Side-chain replacements in a nanobody designed against a DUF2187 protein

The target is the DUF2187 domain-containing protein from Loigolactobacillus.

Target sequence: MAQSNHTAPEENEQSRRFTAGDQVQITKEQGIPDCIGTITKKYVNSALVKLEAGGKITPKIMEEINGRYVVSYRHLQKVQSEPENA

Starting nanobody sequence: DVQLVESGGGLVQPGGSLRLSCAASESLTSSDAMAWYRQGPGEQRELVAVIFGSDITFYADSVKGRFTISRDNAKNMVYLLMSNLRPEDTAVYYCNRLDTTPWGQGTQVTVSS

Every structure and every effect on binding described here is computed rather than measured.

Trial 1. The replacement Asp55Gly, in the nanobody's CDR2 loop (residues are numbered sequentially along each chain), is predicted to be neutral. Neither aspartate nor glycine makes a lasting contact with the target, which probably explains why removing the charge matters so little. The starting design remains the parent sequence, the one on which the next trial is built.

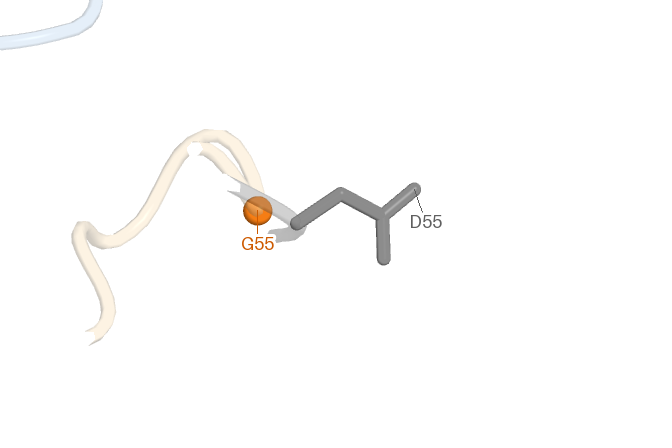
Asp55Gly, with the old side chain in gray and the new residue in orange; target residues, blue in the close-ups, are here too distant to be drawn. Only one of the repeated predictions is pictured each time, with dashes for its possible hydrogen bonds; some don't hold up in repeat predictions, and the text doesn't count them.

Trial 2. Phe52Tyr and Ile56Arg in CDR2, with Leu98Ile in CDR3, are predicted to improve binding greatly. Tyr52 preserves the ring's packing against target Ile65 and Tyr69 and adds a hydrogen bond to the backbone of target Val70. Where Ile56 simply lay against target Glu64 and Tyr69, Arg56 forms a salt bridge with the glutamate, still rests on the tyrosine, and hydrogen-bonds to the backbone of target Gly31. Ile98 keeps contact with target Leu48 but gives up Arg68 and Val70. The new polar bonds are a plausible source of the gain, although no replacement is tested alone. All three enter the parent sequence.

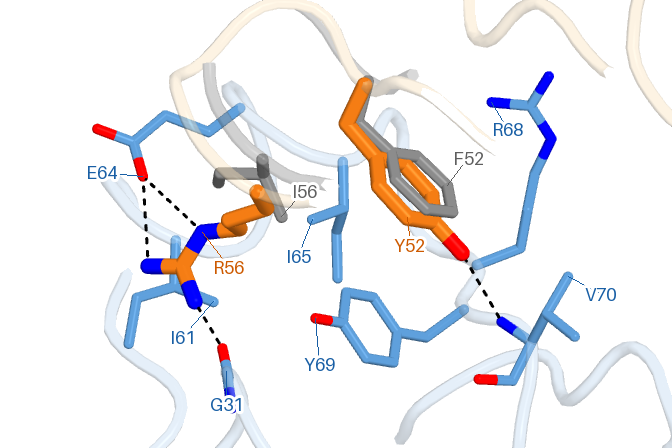
Phe52Tyr and Ile56Arg, with target residues including Gly31, Glu64, Ile65, Tyr69 and Val70.

Trial 3. With Tyr52Arg, Gly53His, Thr57Val and Phe58Tyr, all in CDR2, predicted binding is sharply reduced. The variant cannot be placed reliably on the target, so its contacts are unknown. In the parent sequence, Tyr52 and Phe58 cover target Ile65, Tyr69 and Val70, a largely nonpolar surface that may suit arginine poorly, though any of the four changes could contribute. None is kept.

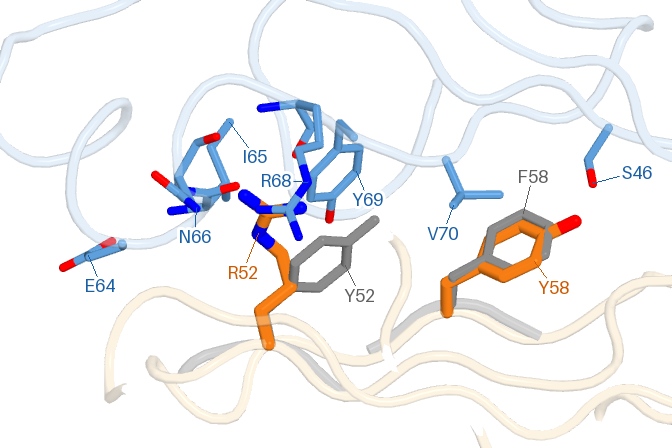
Tyr52Arg and Phe58Tyr overlaid on the parent's pose, near target Ile65, Tyr69 and Val70.

Trial 4. Combining Ser30Thr and Ser31Asp in CDR1 with Tyr52Met and Ile98Gly is computed to be highly unfavorable. No dependable model of the complex emerges. Methionine lacks the ring and hydroxyl that Tyr52 uses, and glycine has no side chain to set against target Leu48. These losses seem likelier causes than changes to the two scarcely engaged serines, but the trial cannot separate them. The parent sequence stands.

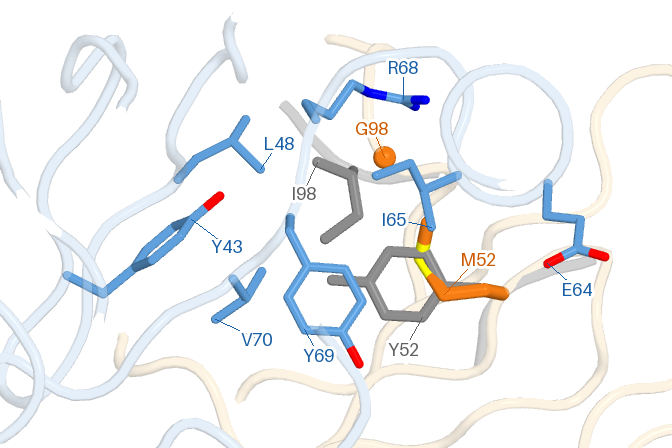
Tyr52Met and Ile98Gly overlaid on the parent's pose, near target Leu48, Ile65, Tyr69 and Val70.

Trial 5. After Ser54Gly, Asp55Gly, Arg56Ile and Ile98Leu, predicted binding is essentially unchanged. Ile56 lies against target Gly31 and Tyr69 but cannot make arginine's salt bridge or hydrogen bond, and Gly54 only grazes target Glu64. Leu98 reaches target Val70 as well as Leu48, while binder Tyr37 loses its hydrogen bond to target Tyr43. Gains and losses may cancel here, so a neutral group need not consist of neutral replacements. The set is not adopted.

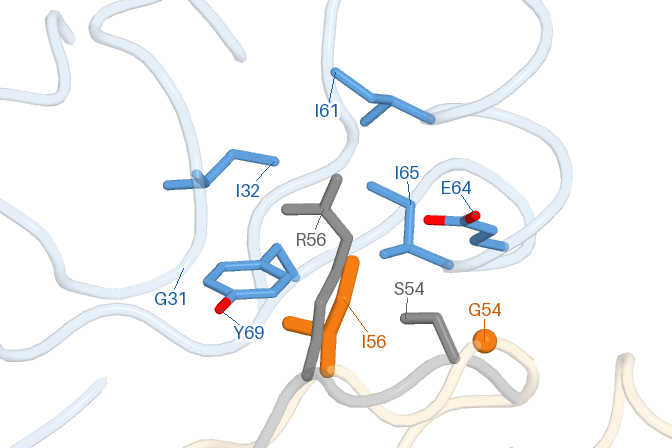
Arg56Ile and Ser54Gly, with target residues including Gly31, Glu64 and Tyr69.

Trial 6. Tyr52Phe, Ser54Tyr, Arg56Ser and Ile98Arg are together expected to reduce affinity severely. The variant's position on the target is uncertain, leaving only the old contacts to reason from. Serine cannot reproduce the salt bridge from Arg56 to target Glu64, and Arg98 would bring a positive charge to nonpolar target Leu48, near target Arg68. Either could be costly, as could the bulk of Tyr54. All four are discarded.

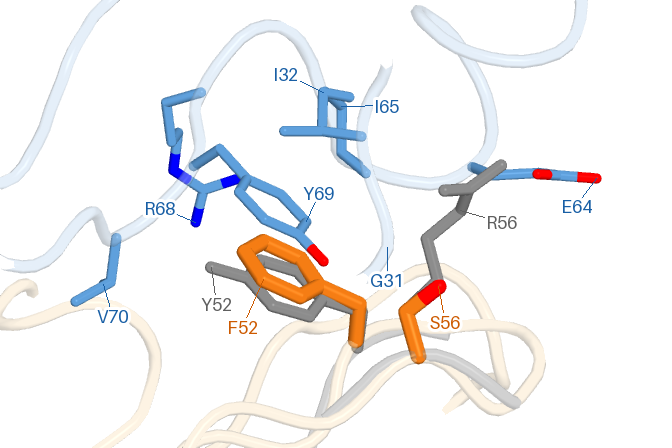
Tyr52Phe and Arg56Ser overlaid on the parent's pose, near target Gly31, Glu64, Tyr69 and Val70.

Trial 7. Ala33Lys, in CDR1, is predicted to be strongly deleterious. The small alanine just brushes target Arg68, and with lysine no trustworthy binding arrangement is found. A long, positively charged side chain beside that arginine would plausibly suffer both crowding and repulsion. The parent sequence keeps Ala33.

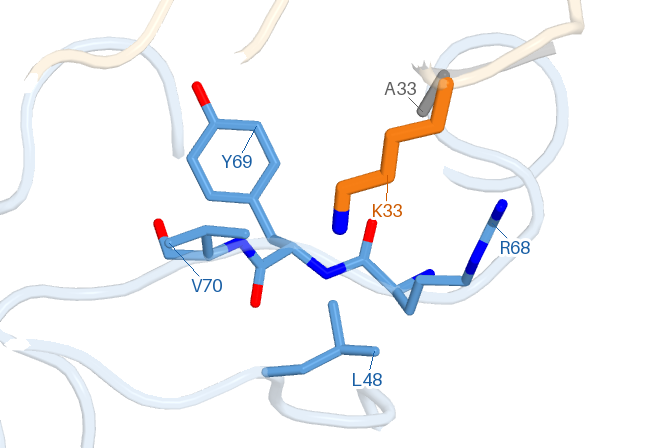
Ala33Lys overlaid on the parent's pose, with target Leu48, Arg68, Tyr69 and Val70.

Trial 8. Ser31Asn, Gly53Lys, Phe58Leu and Ile98Phe, spread over all three CDRs, are predicted to impair binding greatly. The modelled complex is too uncertain to supply new contacts. The set removes the ring lying on target Val70, puts a larger side chain by target Leu48, and adds bulk at a glycine near target Glu64. Disturbed packing is a reasonable guess, with no single cause established. The parent sequence is retained.

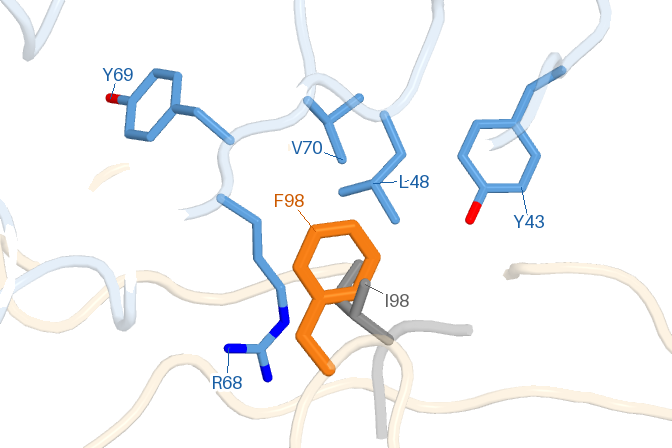
Ile98Phe, with target Tyr43, Leu48, Arg68, Tyr69 and Val70.

Trial 9. Ser54Lys, in CDR2, leaves predicted binding about the same. Serine sits against target Glu64, whereas lysine hardly reaches it and forms no salt bridge: opposite charges do not necessarily pair just because they are close. Elsewhere, binder Phe58 gains contact with target Glu29 and binder Ile98 with target Val70, while binder Asp55 comes near the like charge of target Glu64. The lysine is not carried forward.

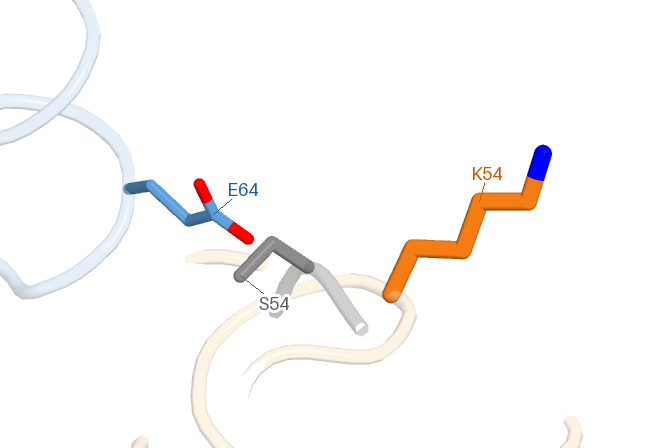
Ser54Lys beside target Glu64.

Trial 10. Ser54Gly, at the same position, is expected to enhance affinity. Residue 54 itself loses most of its contact with target Glu64, but its neighbors gain. The backbone of Gly53 hydrogen-bonds to that of target Glu64, the backbone of Thr57 bonds to target Tyr69, and Arg56 meets target Ile61. Glycine's conformational freedom probably lets CDR2 settle more closely, outweighing the lost bond from binder Tyr37 to target Tyr43. This benefit may have masked a cost in trial 5. Gly54 joins the parent sequence.

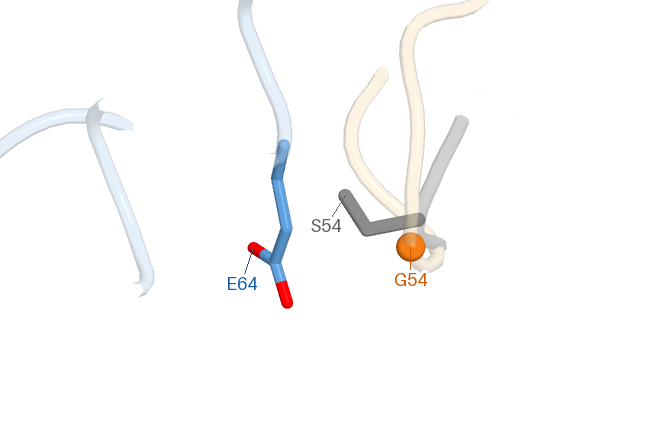
Ser54Gly beside target Glu64.

Trial 11. Ala33Lys, now made in the parent sequence carrying Gly54, is computed to be very unfavorable. This time contacts can be read: Lys33 lies against target Ile65 and hydrogen-bonds to its backbone, while binder Thr57 loses its bond to target Tyr69. New contacts therefore do not guarantee a better prediction. As in trial 7, positive charge and bulk near target Arg68 are the suspected problem, and alanine stays.

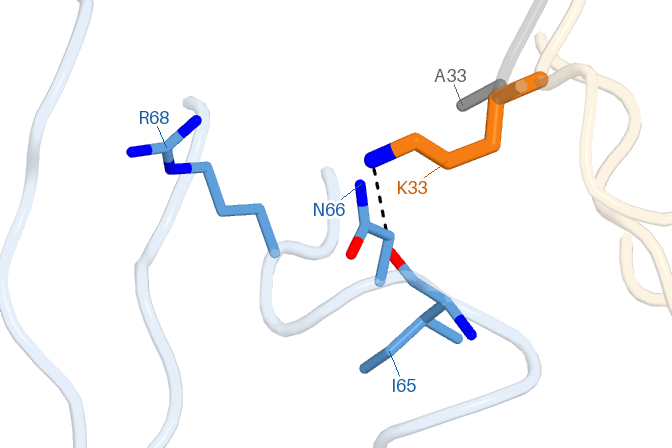
Ala33Lys, with target Ile65, Asn66 and Arg68.

Trial 12. With Phe58Leu alone, in CDR2, predicted binding is greatly reduced. Phenylalanine spans target Glu29 and Val70 in the parent sequence, and the leucine variant has no well-defined placement. Leucine is also hydrophobic, so the result suggests that this site needs the breadth and flat shape of a ring. The replacement could also account for much of the outcome of trial 8. Phe58 is retained.

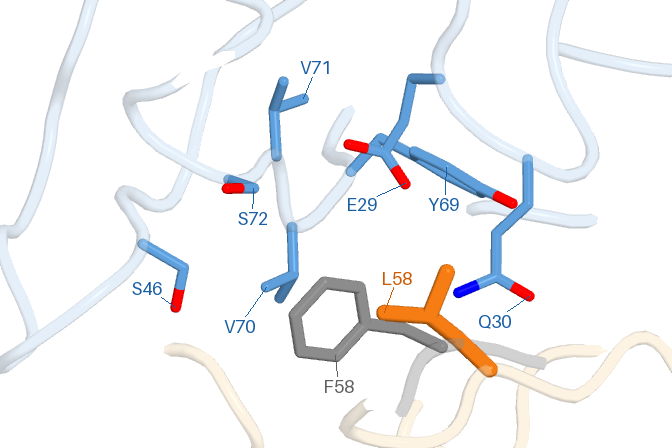
Phe58Leu, with target residues including Glu29, Ser46 and Val70.

Trial 13. The set Ser31Ala, Val50Ile, Gly53Met and Phe58Tyr is predicted to impair binding. Ala31 stays peripheral, and Ile50 meets target Val70 as valine did. Met53 keeps the backbone bond to target Glu64 and adds packing there. Tyr58 holds target Val70 but loses Glu29, and binder Arg56 comes off target Tyr69. Enlarging three CDR2 residues may compromise the loop's fit, but these modest shifts do not identify a cause. The parent sequence is unaltered.

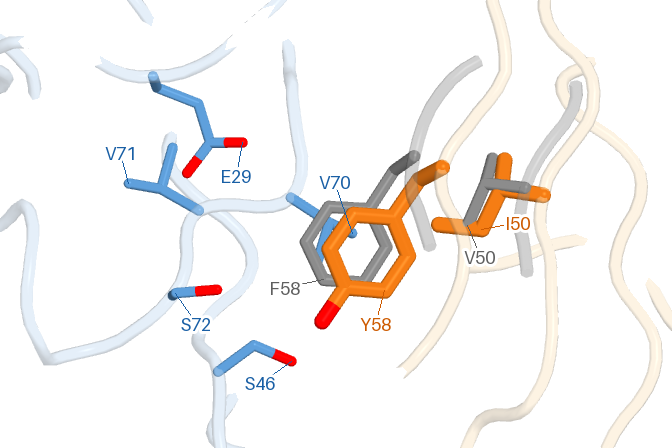
Phe58Tyr and Val50Ile, with target residues including Glu29, Ser46 and Val70.

Trial 14. Val50Lys, in CDR2, is expected to reduce affinity sharply. Binder Val50 makes a nonpolar contact with target Val70, and the lysine variant yields no credible complex. Burying a charge with no partner to compensate for the water it loses is expensive, which is the likely difficulty here. Valine remains.

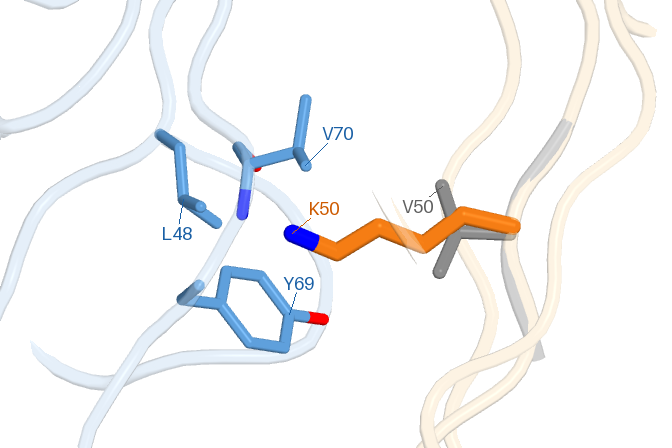
Val50Lys overlaid on the parent's pose, with target Leu48, Tyr69 and Val70.

Trial 15. Ser31Gly, Ala33Asp, Asp55Gly and Ile98Leu are jointly predicted to be beneficial. Where alanine scarcely met target Arg68, Asp33 forms a salt bridge with it, and also rests against and hydrogen-bonds to target Asn66. The backbone of binder Ser30 bonds to that asparagine too. Leu98 keeps target Leu48 and gains Val70, giving up contact with Arg68 and a backbone bond to Tyr43. Gly31 and Gly55 make little or no contact, and the backbone bond to target Glu64 passes from binder Gly53 to Gly54. Asp33 is an attractive explanation, given how lysine fares there, but it is not isolated. All four enter the parent sequence.

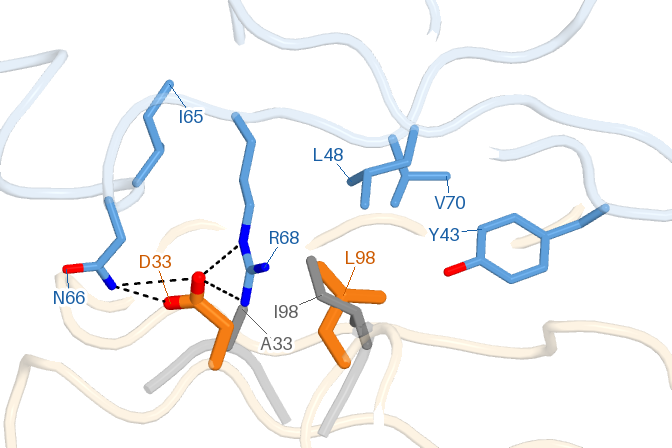
Ile98Leu and Ala33Asp, with target residues including Leu48, Asn66, Arg68 and Val70.

Trial 16. Gly54Ala, which adds a methyl group to CDR2, is predicted to be highly deleterious. Alanine touches target Glu64 but loses glycine's backbone hydrogen bond to it. Binder Ser30 also loses its bond to target Asn66, and binder Arg56 its packing with target Tyr69. Together with trial 10, this suggests that the loop relies on a backbone shape or a close approach that glycine allows most easily. Gly54 is kept.

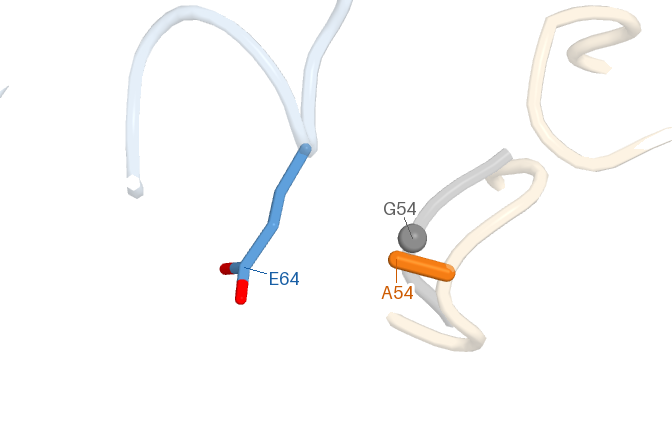
Gly54Ala beside target Glu64.

Trial 17. For Gly31His, in CDR1, predicted binding is effectively unchanged. Both residues only skim target Asn66, and no other contact changes. The position appears to lie at the rim of the interface, where a ring has room but little to gain. The parent sequence keeps glycine.

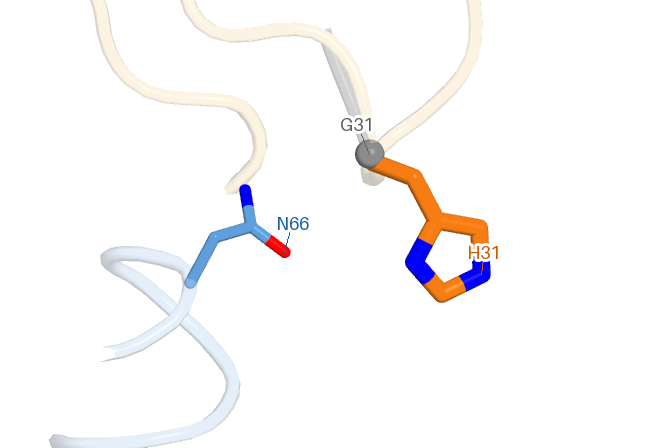
Gly31His beside target Asn66.

Trial 18. Tyr52Phe, which removes a hydroxyl from CDR2, is predicted to be neutral. The hydrogen bond to the backbone of target Val70 disappears, yet the ring stays on target Ile65 and Tyr69 and also meets Arg68. Aromatic packing thus seems more important than the hydroxyl, which indirectly points toward Arg56 as a source of the gain in trial 2. Tyr52 stays in the parent sequence.

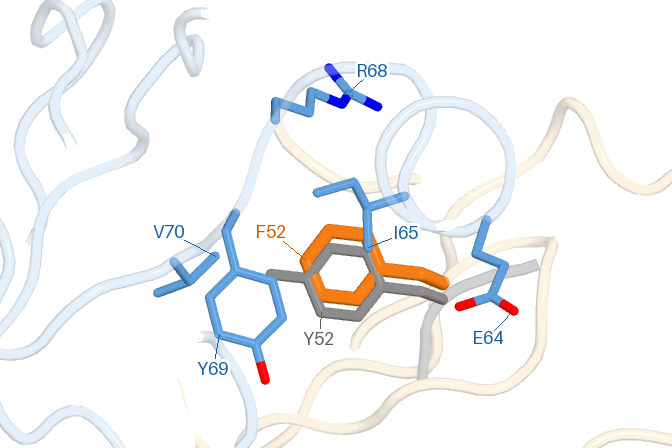
Tyr52Phe, with target Glu64, Ile65, Arg68, Tyr69 and Val70.

Trial 19. Ser30Asp, Arg56Ile and Thr101Gly, one in each CDR, are computed to be strongly unfavorable. Asp30 preserves the backbone bond to target Asn66, and position 101 has no stable contact before or after. Ile56 loses the salt bridge to target Glu64 and the bond to target Gly31, and only grazes the surface. Binder Asp99 also switches its salt bridge from target Lys41 to Arg68. Losing arginine is the likeliest cause, although the same replacement is tolerated among the different changes of trial 5, so its cost may depend on context. None of the three is adopted.

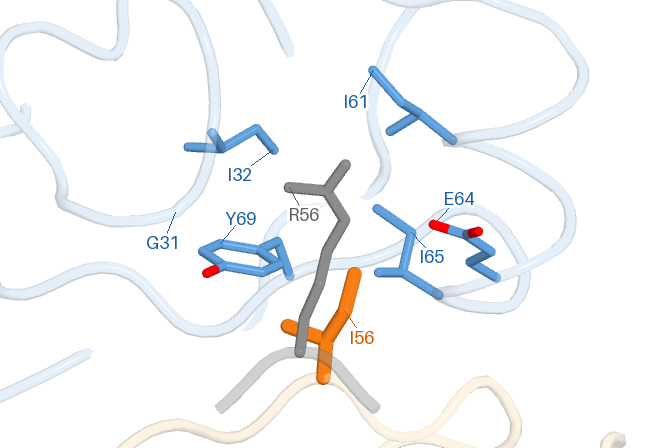
Arg56Ile, with target residues including Gly31, Glu64, Ile65 and Tyr69.

The best design overall comes from trial 15, and its predicted binding is greatly improved over the start. It carries Ser31Gly, Ala33Asp, Phe52Tyr, Ser54Gly, Asp55Gly and Ile56Arg, with position 98 back at its original leucine. Its interface is modelled with moderate confidence.

Final nanobody sequence: DVQLVESGGGLVQPGGSLRLSCAASESLTSGDDMAWYRQGPGEQRELVAVIYGGGRTFYADSVKGRFTISRDNAKNMVYLLMSNLRPEDTAVYYCNRLDTTPWGQGTQVTVSS

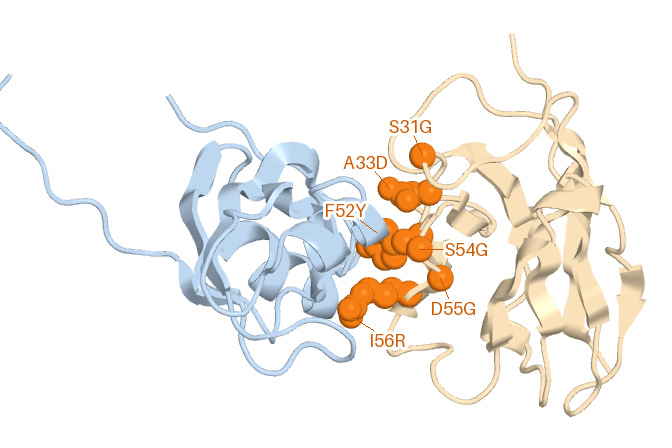
The whole final complex, with the target in pale blue, the binder in pale orange, and side chains that differ from the start as orange spheres.

Against this target, the predictions favor a binder that covers the largely nonpolar surface of target Leu48, Ile65, Tyr69 and Val70. On the binder, that means tyrosine or phenylalanine at 52, phenylalanine at 58, valine at 50, and leucine or isoleucine at 98. Framework residues extend the modelled interface, though no trial tests them: binder Tyr37 and Leu47 lie against target Tyr43, and binder Asp61 pairs with target Arg74.

Around that core, the predictions favor complementary charges, with arginine at binder position 56 facing target Glu64 and aspartate at 33 facing target Arg68 and Asn66. Support for both comes from grouped replacements. Glycine at 54 is supported by single replacements, and appears to let CDR2 bond to the target's backbone. Binder positions 31 and 55 tolerate the single changes tried there.

The clearest things to avoid in the binder, according to the predictions, are lysine at 33 or 50, leucine in place of the ring at 58, and even a side chain as small as alanine's in place of Gly54. Larger residues at 53 appear only in unfavorable combinations, so glycine is the cautious choice there as well.